Student: The target is a GTPase-activating protein that regulates ARFs, from Zymobacter.

Target sequence: MTVATWTIDAYSLHWPLTAADGTTIDTLALKPILHGDHARIIEAYGDDDDRLIQLLSVSSGVDASVLEELRRPDYNSLAVRIAELVTQDAAHFMGSDRAARQDPDAPELLLPITVNGQQITSVTLSVPTLKASRLMTKYKTAYERAEFITAHCTGLMLPDLALLSVPDWNTLQERINDFLNETADSFQTGM

Starting minibinder: MSWREDFIELKVERLRFVYPGMPAEFIRRFLESVNFRGMTFSELAEALEQYAKDNELLSGFRRRR

Folding the sequences together gives this model.
Amino acid sequence: MTVATWTIDAYSLHWPLTAADGTTIDTLALKPILHGDHARIIEAYGDDDDRLIQLLSVSSGVDASVLEELRRPDYNSLAVRIAELVTQDAAHFMGSDRAARQDPDAPELLLPITVNGQQITSVTLSVPTLKASRLMTKYKTAYERAEFITAHCTGLMLPDLALLSVPDWNTLQERINDFLNETADSFQTGM
Amino acid sequence: MSWREDFIELKVERLRFVYPGMPAEFIRRFLESVNFRGMTFSELAEALEQYAKDNELLSGFRRRR
């Protein structure tokens, strides 16, 4: 099994920023955004620009107050980059050969995670029971219910789910939605 | 409350991030009107744009470029 490295191109600012220590920032190196940071930011901020600045801050490592000084066209370009990192599915970032080989019930992770000292490069999904789906109702928000059922289907703990890249999280949500909402004939035996 | 409603609300949030200012109610109506199973997110976003054009809303909203 060969694990492909997910890399994100740095963004070259047309109008450089000045960091708090006085140094010039000419480029932003963007890292994958993780589900835990994404969920936290969406809950903490209601304003779309506030959310984007915070996501850009965790992705770039640049303080949000410095990013507020972005010239609008650089901000607009970075907004496109950040939107891609939090809205797309994992397959979007794979080459066509790798994407075609994906097992929807055991997808490979774009960004491997470390669980109990062991690197996890794919996640196997178990189909949830009726009992588990009924237990979801004790949670008040769609986000909390998604985290509960995802932990159930993957066997991962909530802290481990927080380490998934957002595209990996989105891929899992699509299959779990199939399990919760589709009838049995939507699934093929031996797939 | 249905699990489909939960999934729709999470997708509304994803799509609103791409189309800031598009009303959440409009996106929800779109998602309730389409079978999005098996669609990539890019395909879904393009379908939303077409739906908005058919309802004359796209001229007031801009996709992040």
């Amino acid at each position: 099994m060969t694990v492909a490295t997910w890399t994100i191109d740095a963004y070259s600012l047309h109008w450089p920023l000045t960091a708090a220590d006085g140094t010039t920032i000419d480029t932003l190196a963007l890292k994958p955004i993780l589900h835990g940071d994404h969920a936290r930011i969406i809950e903490a901020y209601g304003d779309d620009d506030d959310r984007l600045i915070q996501l850009l801050s965790v992705s770039s490592g640049v303080d949000a107050s410095v990013l507020e000084e972005l010239r609008r066209p650089d901000y607009n370009s970075l907004a496109v980059r950040i939107a891609e990192l939090v809205t797309q599915d994992a397959a979007h970032f794979m080459g066509s050969d790798r994407a075609a080989r994906q097992d929807p019930d055991a997808p490979e992770l774009l960004l491997p995670i470390t669980v109990n000292g062991q690197q996890i490069t794919s996640v196997t999904l178990s189909v949830p029971t009726l009992k588990a789906s009924r237990l979801m109702t004790k949670y008040k928000t769609a986000y909390e219910r998604a985290e509960f059922i995802t932990a159930h289907c993957t066997g991962l703990m909530l802290p481990d789910l927080a380490l998934l890249s957002v595209p990996d999280w989105n891929t899992l949500q699509e299959r779990i939605n199939d399990f919760l909402n589709e009838t049995a004939d939507s699934f093929q035996t031996g797939m | 409350m249905s699990w489909r409603e939960d999934f729709i609300e999470l997708k509304v949030e994803r799509l609103r991030f791409v189309y800031p200012g598009m009303p959440a109610e409009f996106i929800r109506r779109f998602l309730e009107s389409v079978n999005f199973r098996g669609m990539t997110f890019s395909e879904l976003a393009e379908a939303l744009e077409q739906y908005a054009k058919d309802n004359e809303l796209l001229s007031g909203f801009r996709r992040r470029r």

All structures and binding outcomes here are computed predictions, not experimental measurements.

How does predicted affinity change with the binder substitution F17L?

Tutor: It holds about steady. On the binder's first helix, F17 rests against the target's L52, L55, A83, V86 and T87. The smaller leucine reaches only L52 and T87, but apparently offers enough nonpolar surface. The starting design remains the incumbent, the best so far, on which the next variant is built.

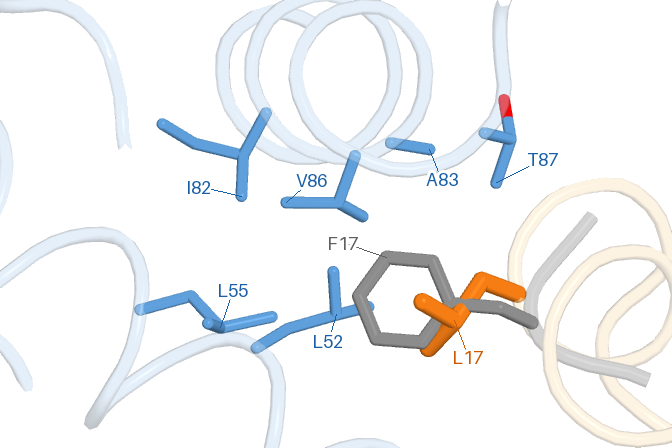
F17L beside target L52, L55, A83, V86 and T87, with the old side chain gray, the new one orange and target residues blue. In every panel, a dashed line is a polar contact in that particular model; the text follows the consensus of the predictions, so the two can differ.

Student: Does the R37I variant bind more or less avidly than the incumbent?

Tutor: Less avidly, by prediction. The binder's loop residue R37 forms a salt bridge with target D178 and touches E182, whereas isoleucine only grazes them. That bridge seems to outweigh any repulsion from the target's nearby R175, and arginine stays.

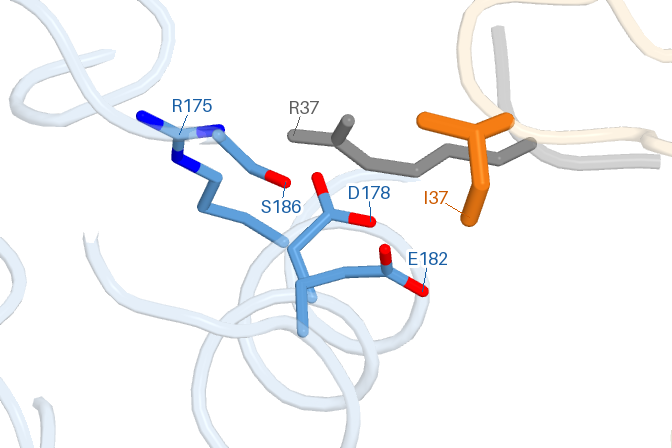
R37I with target R175, D178 and E182.

Student: Could E13K together with R14Q weaken the interaction?

Tutor: Yes, the pair is predicted to weaken it and is dropped. Both sit on the first helix. Binder E13 only brushes target I42, and lysine finds no stable partner. Binder R14, however, bridges to target D89 and E174, touches N170 and hydrogen-bonds to the T87 backbone. Glutamine touches T87 and bonds to N170, but the salt bridges vanish and the binder shifts. R14Q is the likelier cause, though this variant cannot separate the two.

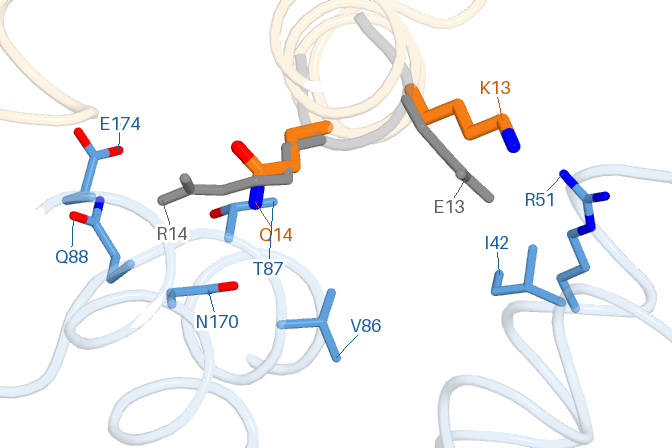
E13K and R14Q with target I42, T87, N170 and E174.

Student: Is R14L likely to harm binding?

Tutor: Yes, it is predicted to be harmful. Leucine leans on target T87, but its side chain can neither donate a hydrogen bond nor pair with D89 and E174. This single substitution suggests that arginine's polar tip matters, so binder R14 stays.

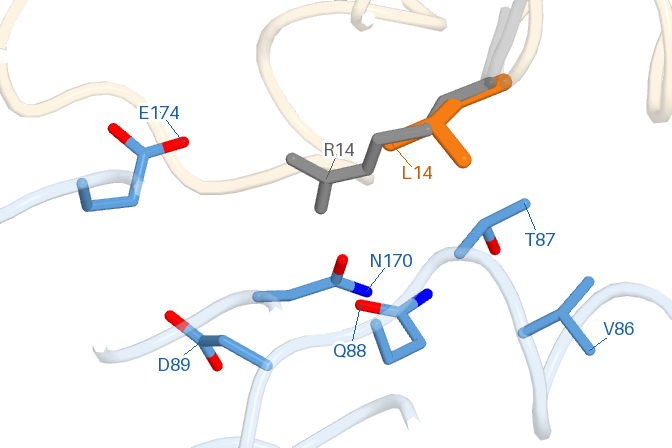
R14L with target T87, D89, N170 and E174.

Student: True or false: F7L would cost the binder some binding.

Tutor: False; predicted binding is retained. From the first helix, F7 lies across target Q173, E174 and N177, while leucine meets only N177. The ring's broader coverage appears dispensable, but with no gain, the incumbent stands.

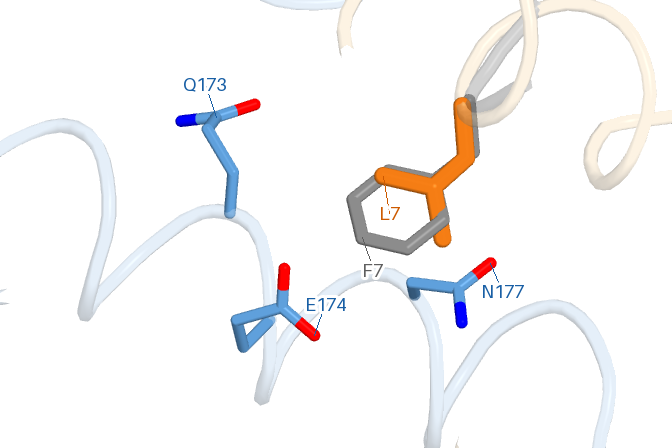
F7L with target Q173, E174 and N177.

Student: What happens to predicted affinity with F41M?

Tutor: It falls. On the binder's third helix, F41 sits against target T87 and Q88, and its backbone hydrogen-bonds to D89. Methionine keeps only the T87 contact. A flexible chain may cover this surface less well than a flat ring, so phenylalanine is kept.

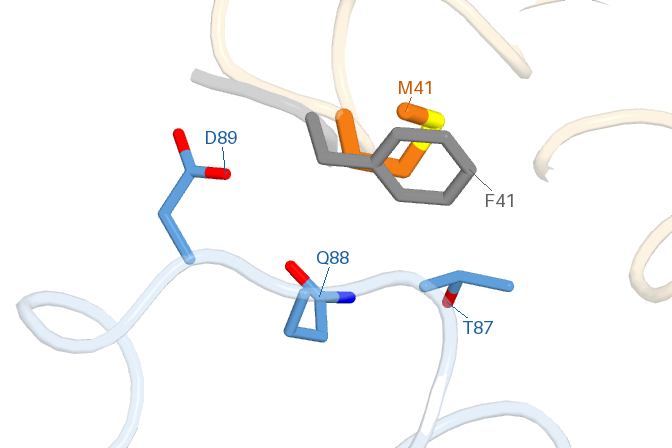
F41M with target T87, Q88 and D89.

Student: Would R37L make the binder more or less avid?

Tutor: Less avid, in the prediction. Like isoleucine, leucine hardly engages target D178 and E182 and gives up the salt bridge. The backbone bond from binder R4 to target N181 also goes. Both replacements suggest that this acidic patch prefers a positive partner, and R37 remains.

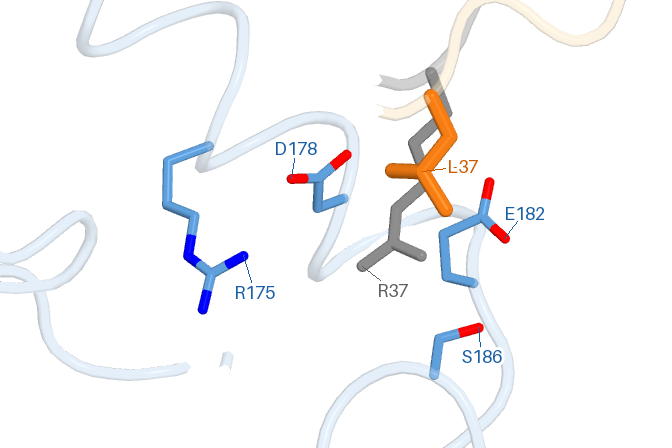
R37L with target R175, D178 and E182.

Student: Could R14P with F41Y weaken the interaction?

Tutor: Yes, predicted binding is far weaker, so neither is kept. Proline loses the arginine's salt bridges and hydrogen bond, scarcely reaches target V86 and T87, and may distort the first helix. Binder F17 and V18 also lose touch with T87. Tyrosine still covers target T87 and Q88, though without the backbone bond to D89. Proline is the natural suspect, but its share is not isolated.

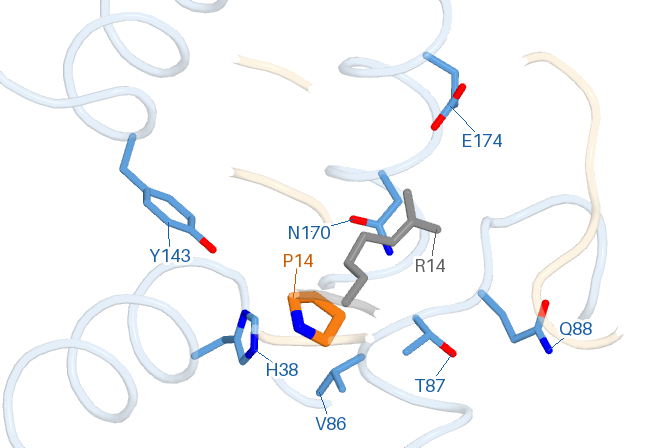
R14P with target V86, T87, N170 and E174.

Student: Is combining D6Q and K11A likely to be harmful?

Tutor: Yes, the predicted harm is large. In the incumbent's first helix, D6 touches target A142 and pairs with R145, while K11 pairs with target E174. The variant removes both charges and cannot be placed reliably on the target, so its contacts are unknown. Losing those salt bridges is a plausible cause, and the incumbent stays.

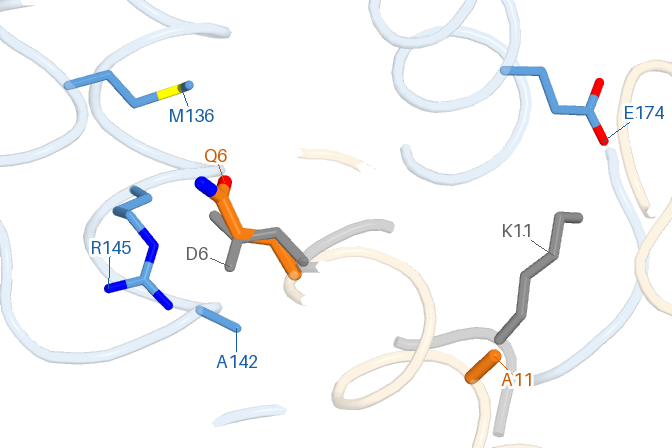
D6Q and K11A with target A142, R145 and E174.

Student: True or false: E13M would sacrifice some binding.

Tutor: False; computed binding stays about level. Where glutamate only skims target I42, methionine settles against I42 and Y143. Contacts elsewhere are both gained and lost, and the added nonpolar contact brings no net benefit, so it is not adopted.

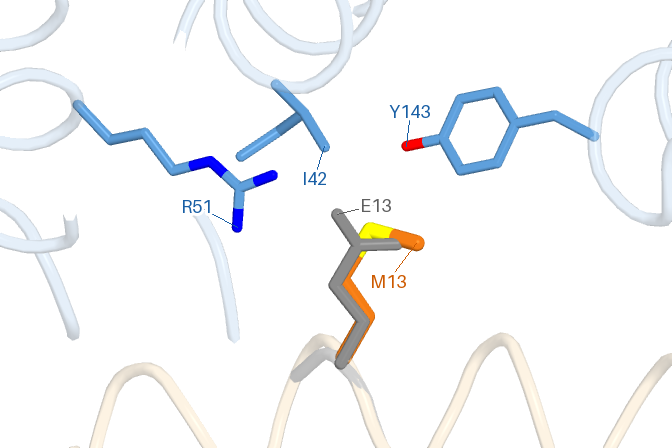
E13M with target I42, R51 and Y143.

Student: Describe the change in predicted affinity with G21H.

Tutor: There is essentially none. Neither glycine nor histidine makes lasting contact with the target from this binder loop, which probably explains the tolerance. The incumbent is unchanged.

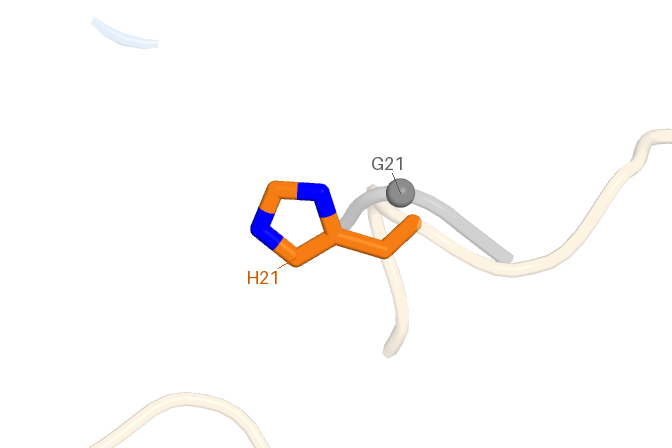
G21H, with no target residue close enough to be drawn.

Student: Does a variant with K11E and R64M bind more or less avidly?

Tutor: Far less avidly, by prediction, and both are discarded. K11E removes the salt bridge to target E174, putting a negative charge where a positive one served. Near the binder's end, methionine 64 rests on target A79, which arginine only grazed. The charge reversal seems the likelier cause, although the substitutions come together.

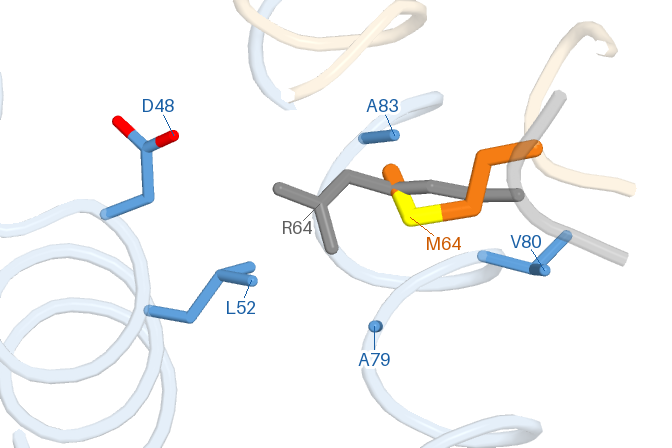
R64M with target L52, A79, V80 and A83.

Student: Could E13R weaken the interaction?

Tutor: Unlikely; it is expected to stay similar. A glancing contact with target I42 gives way to one with Y143. Binder position 13 thus accepts either charge, which strengthens the case against R14Q in the earlier pair. The incumbent holds.

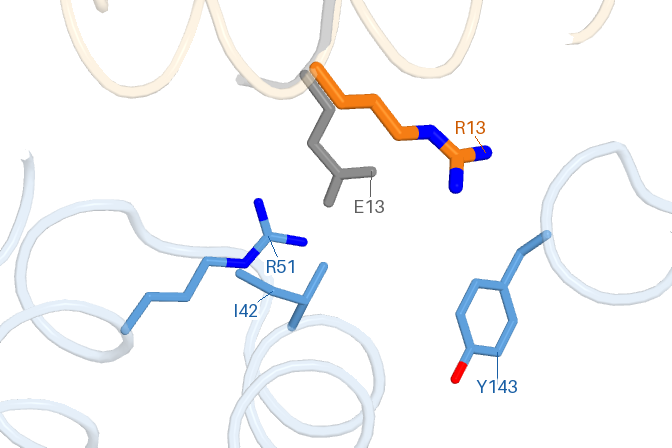
E13R with target I42, R51 and Y143.

Student: Is L10Q likely to harm binding?

Tutor: No, it is predicted to help. On the first helix, leucine touches target Y143, whereas glutamine lies against target Q173 and hydrogen-bonds to it. That pairing of amides plausibly explains the gain. Binder W3 also picks up target A146, I149 and I176, but similar movements occur in variants that do not improve. The L10Q variant becomes the incumbent.

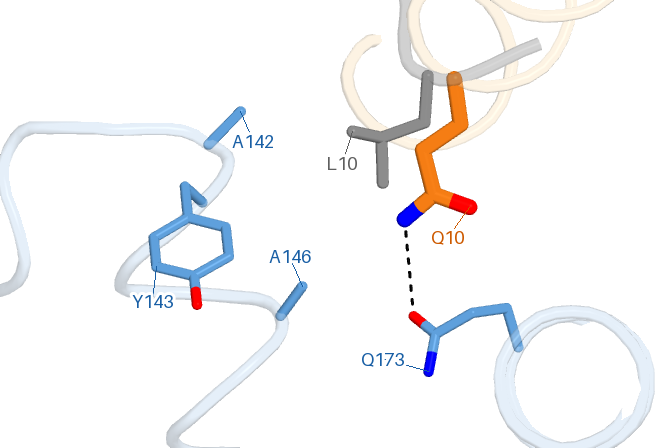
L10Q with target A142, Y143, A146 and Q173.

Student: True or false: D6E would cost this incumbent some binding.

Tutor: True, some predicted binding is lost. Glutamate keeps the salt bridge to target R145 but leaves A142. Meanwhile binder W3 loses target A146, I176 and its hydrogen bond to N177. The longer acid may disturb the tryptophan's fit, so aspartate stays.

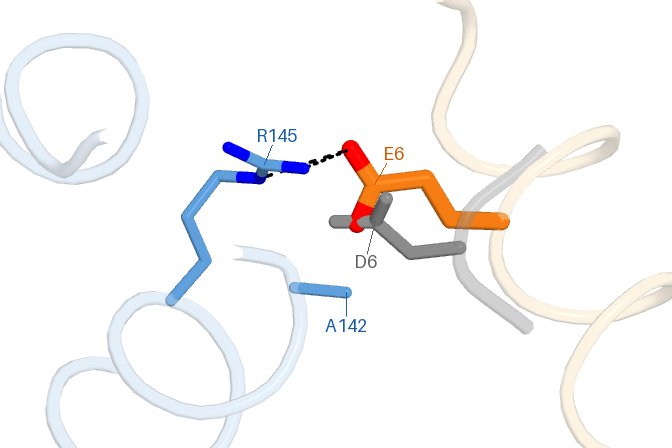
D6E with target A142 and R145.

Student: How does predicted affinity respond to W3M with F7T?

Tutor: It falls steeply, and the variant has no dependable placement. In the incumbent's first helix, W3 nestles among target M136, A146, I149, I176 and L180 and hydrogen-bonds to N177, with F7 alongside. Methionine lacks that broad ring and its donor. The tolerance of F7L points toward W3M, but threonine is smaller and more polar than leucine and could also contribute. Neither is kept.

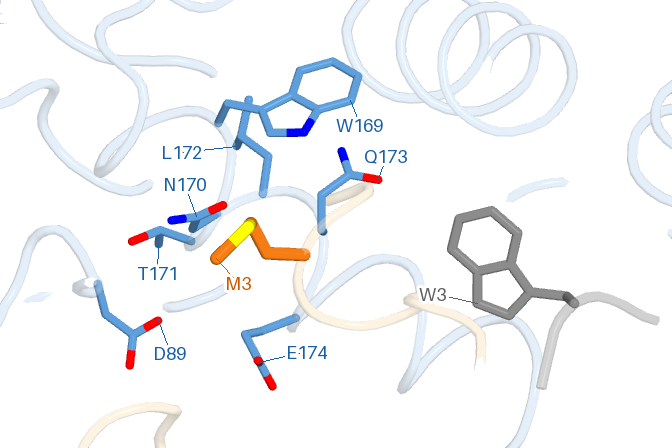
W3M, with the variant laid onto the earlier design's pose, and target D89, N170, Q173 and E174.

Student: Is the F41N variant more or less avid than the incumbent?

Tutor: Much less avid, as modelled. Asparagine touches target T87 and bonds to its backbone, but loses Q88 and D89. Binder R14 also trades its backbone partner from target T87 to V86 and loses D89 and N170. The ring may therefore help hold the neighboring polar network in place, and F41 stays.

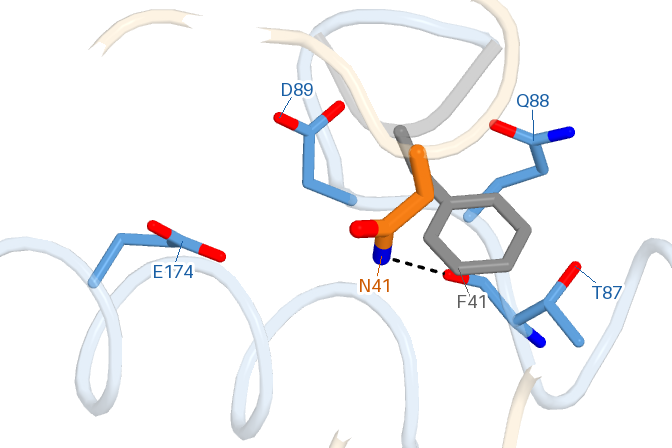
F41N with target T87, Q88, D89 and E174.

Student: Could F17Y with S42D weaken the interaction?

Tutor: Unlikely; the pair is predicted to strengthen it. Tyrosine keeps the ring's contacts with target L52, L55, V86 and T87, gives up I82 and A83, and adds a hydrogen bond to H38. On the third helix, aspartate bonds to target Q88 as serine did. The new hydroxyl is an attractive explanation, but neither substitution can be credited alone. Both enter the incumbent.

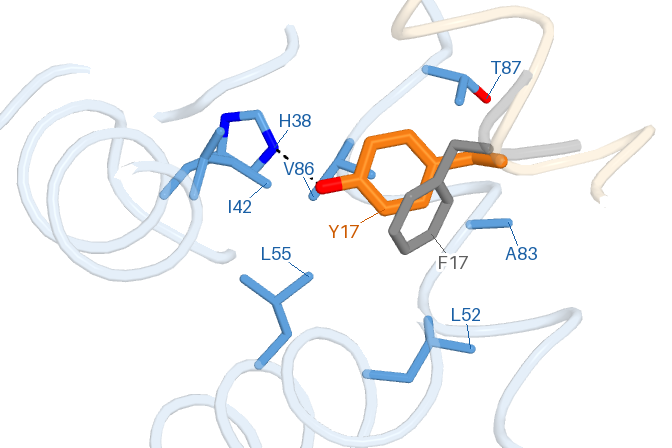
F17Y with target H38, L52, L55, V86 and T87.

Student: Which design is best overall?

Tutor: The one carrying L10Q, F17Y and S42D. It is predicted to bind better than the start, and its interface is modelled with confidence.

Final sequence: MSWREDFIEQKVERLRYVYPGMPAEFIRRFLESVNFRGMTFDELAEALEQYAKDNELLSGFRRRR

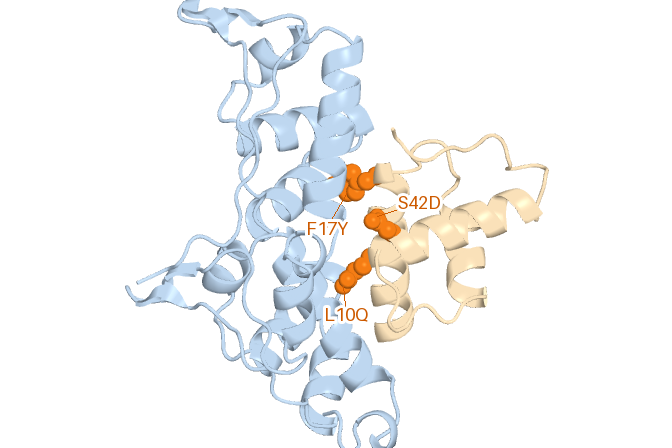
The final complex, with the target pale blue, the binder pale orange and side chains that differ from the start as orange spheres.

Student: What does this target want from a binder?

Tutor: The predictions favor matched charges: binder R14 facing target D89 and E174, binder R37 facing target D178, and a short acid at binder position 6 facing target R145. Binder K11 opposite target E174 also looks valuable, although that evidence comes only from paired substitutions.

They also favor phenylalanine at binder position 41 over target T87 and Q88, and probably tryptophan at 3 in the nonpolar pocket. Glutamine suits position 10, where it reaches target Q173, and tyrosine at 17 is favored together with aspartate at 42.

Binder positions 13 and 21 tolerate the single substitutions tried, and 7 and 17 accept leucine, all without predicted gain. The predictions argue against removing the positive charge at 14 or 37, replacing the ring at 41 with a nonaromatic side chain, or lengthening the acid at 6. Less certainly, they warn against neutralizing or reversing the charge at 11 and shrinking the tryptophan at 3.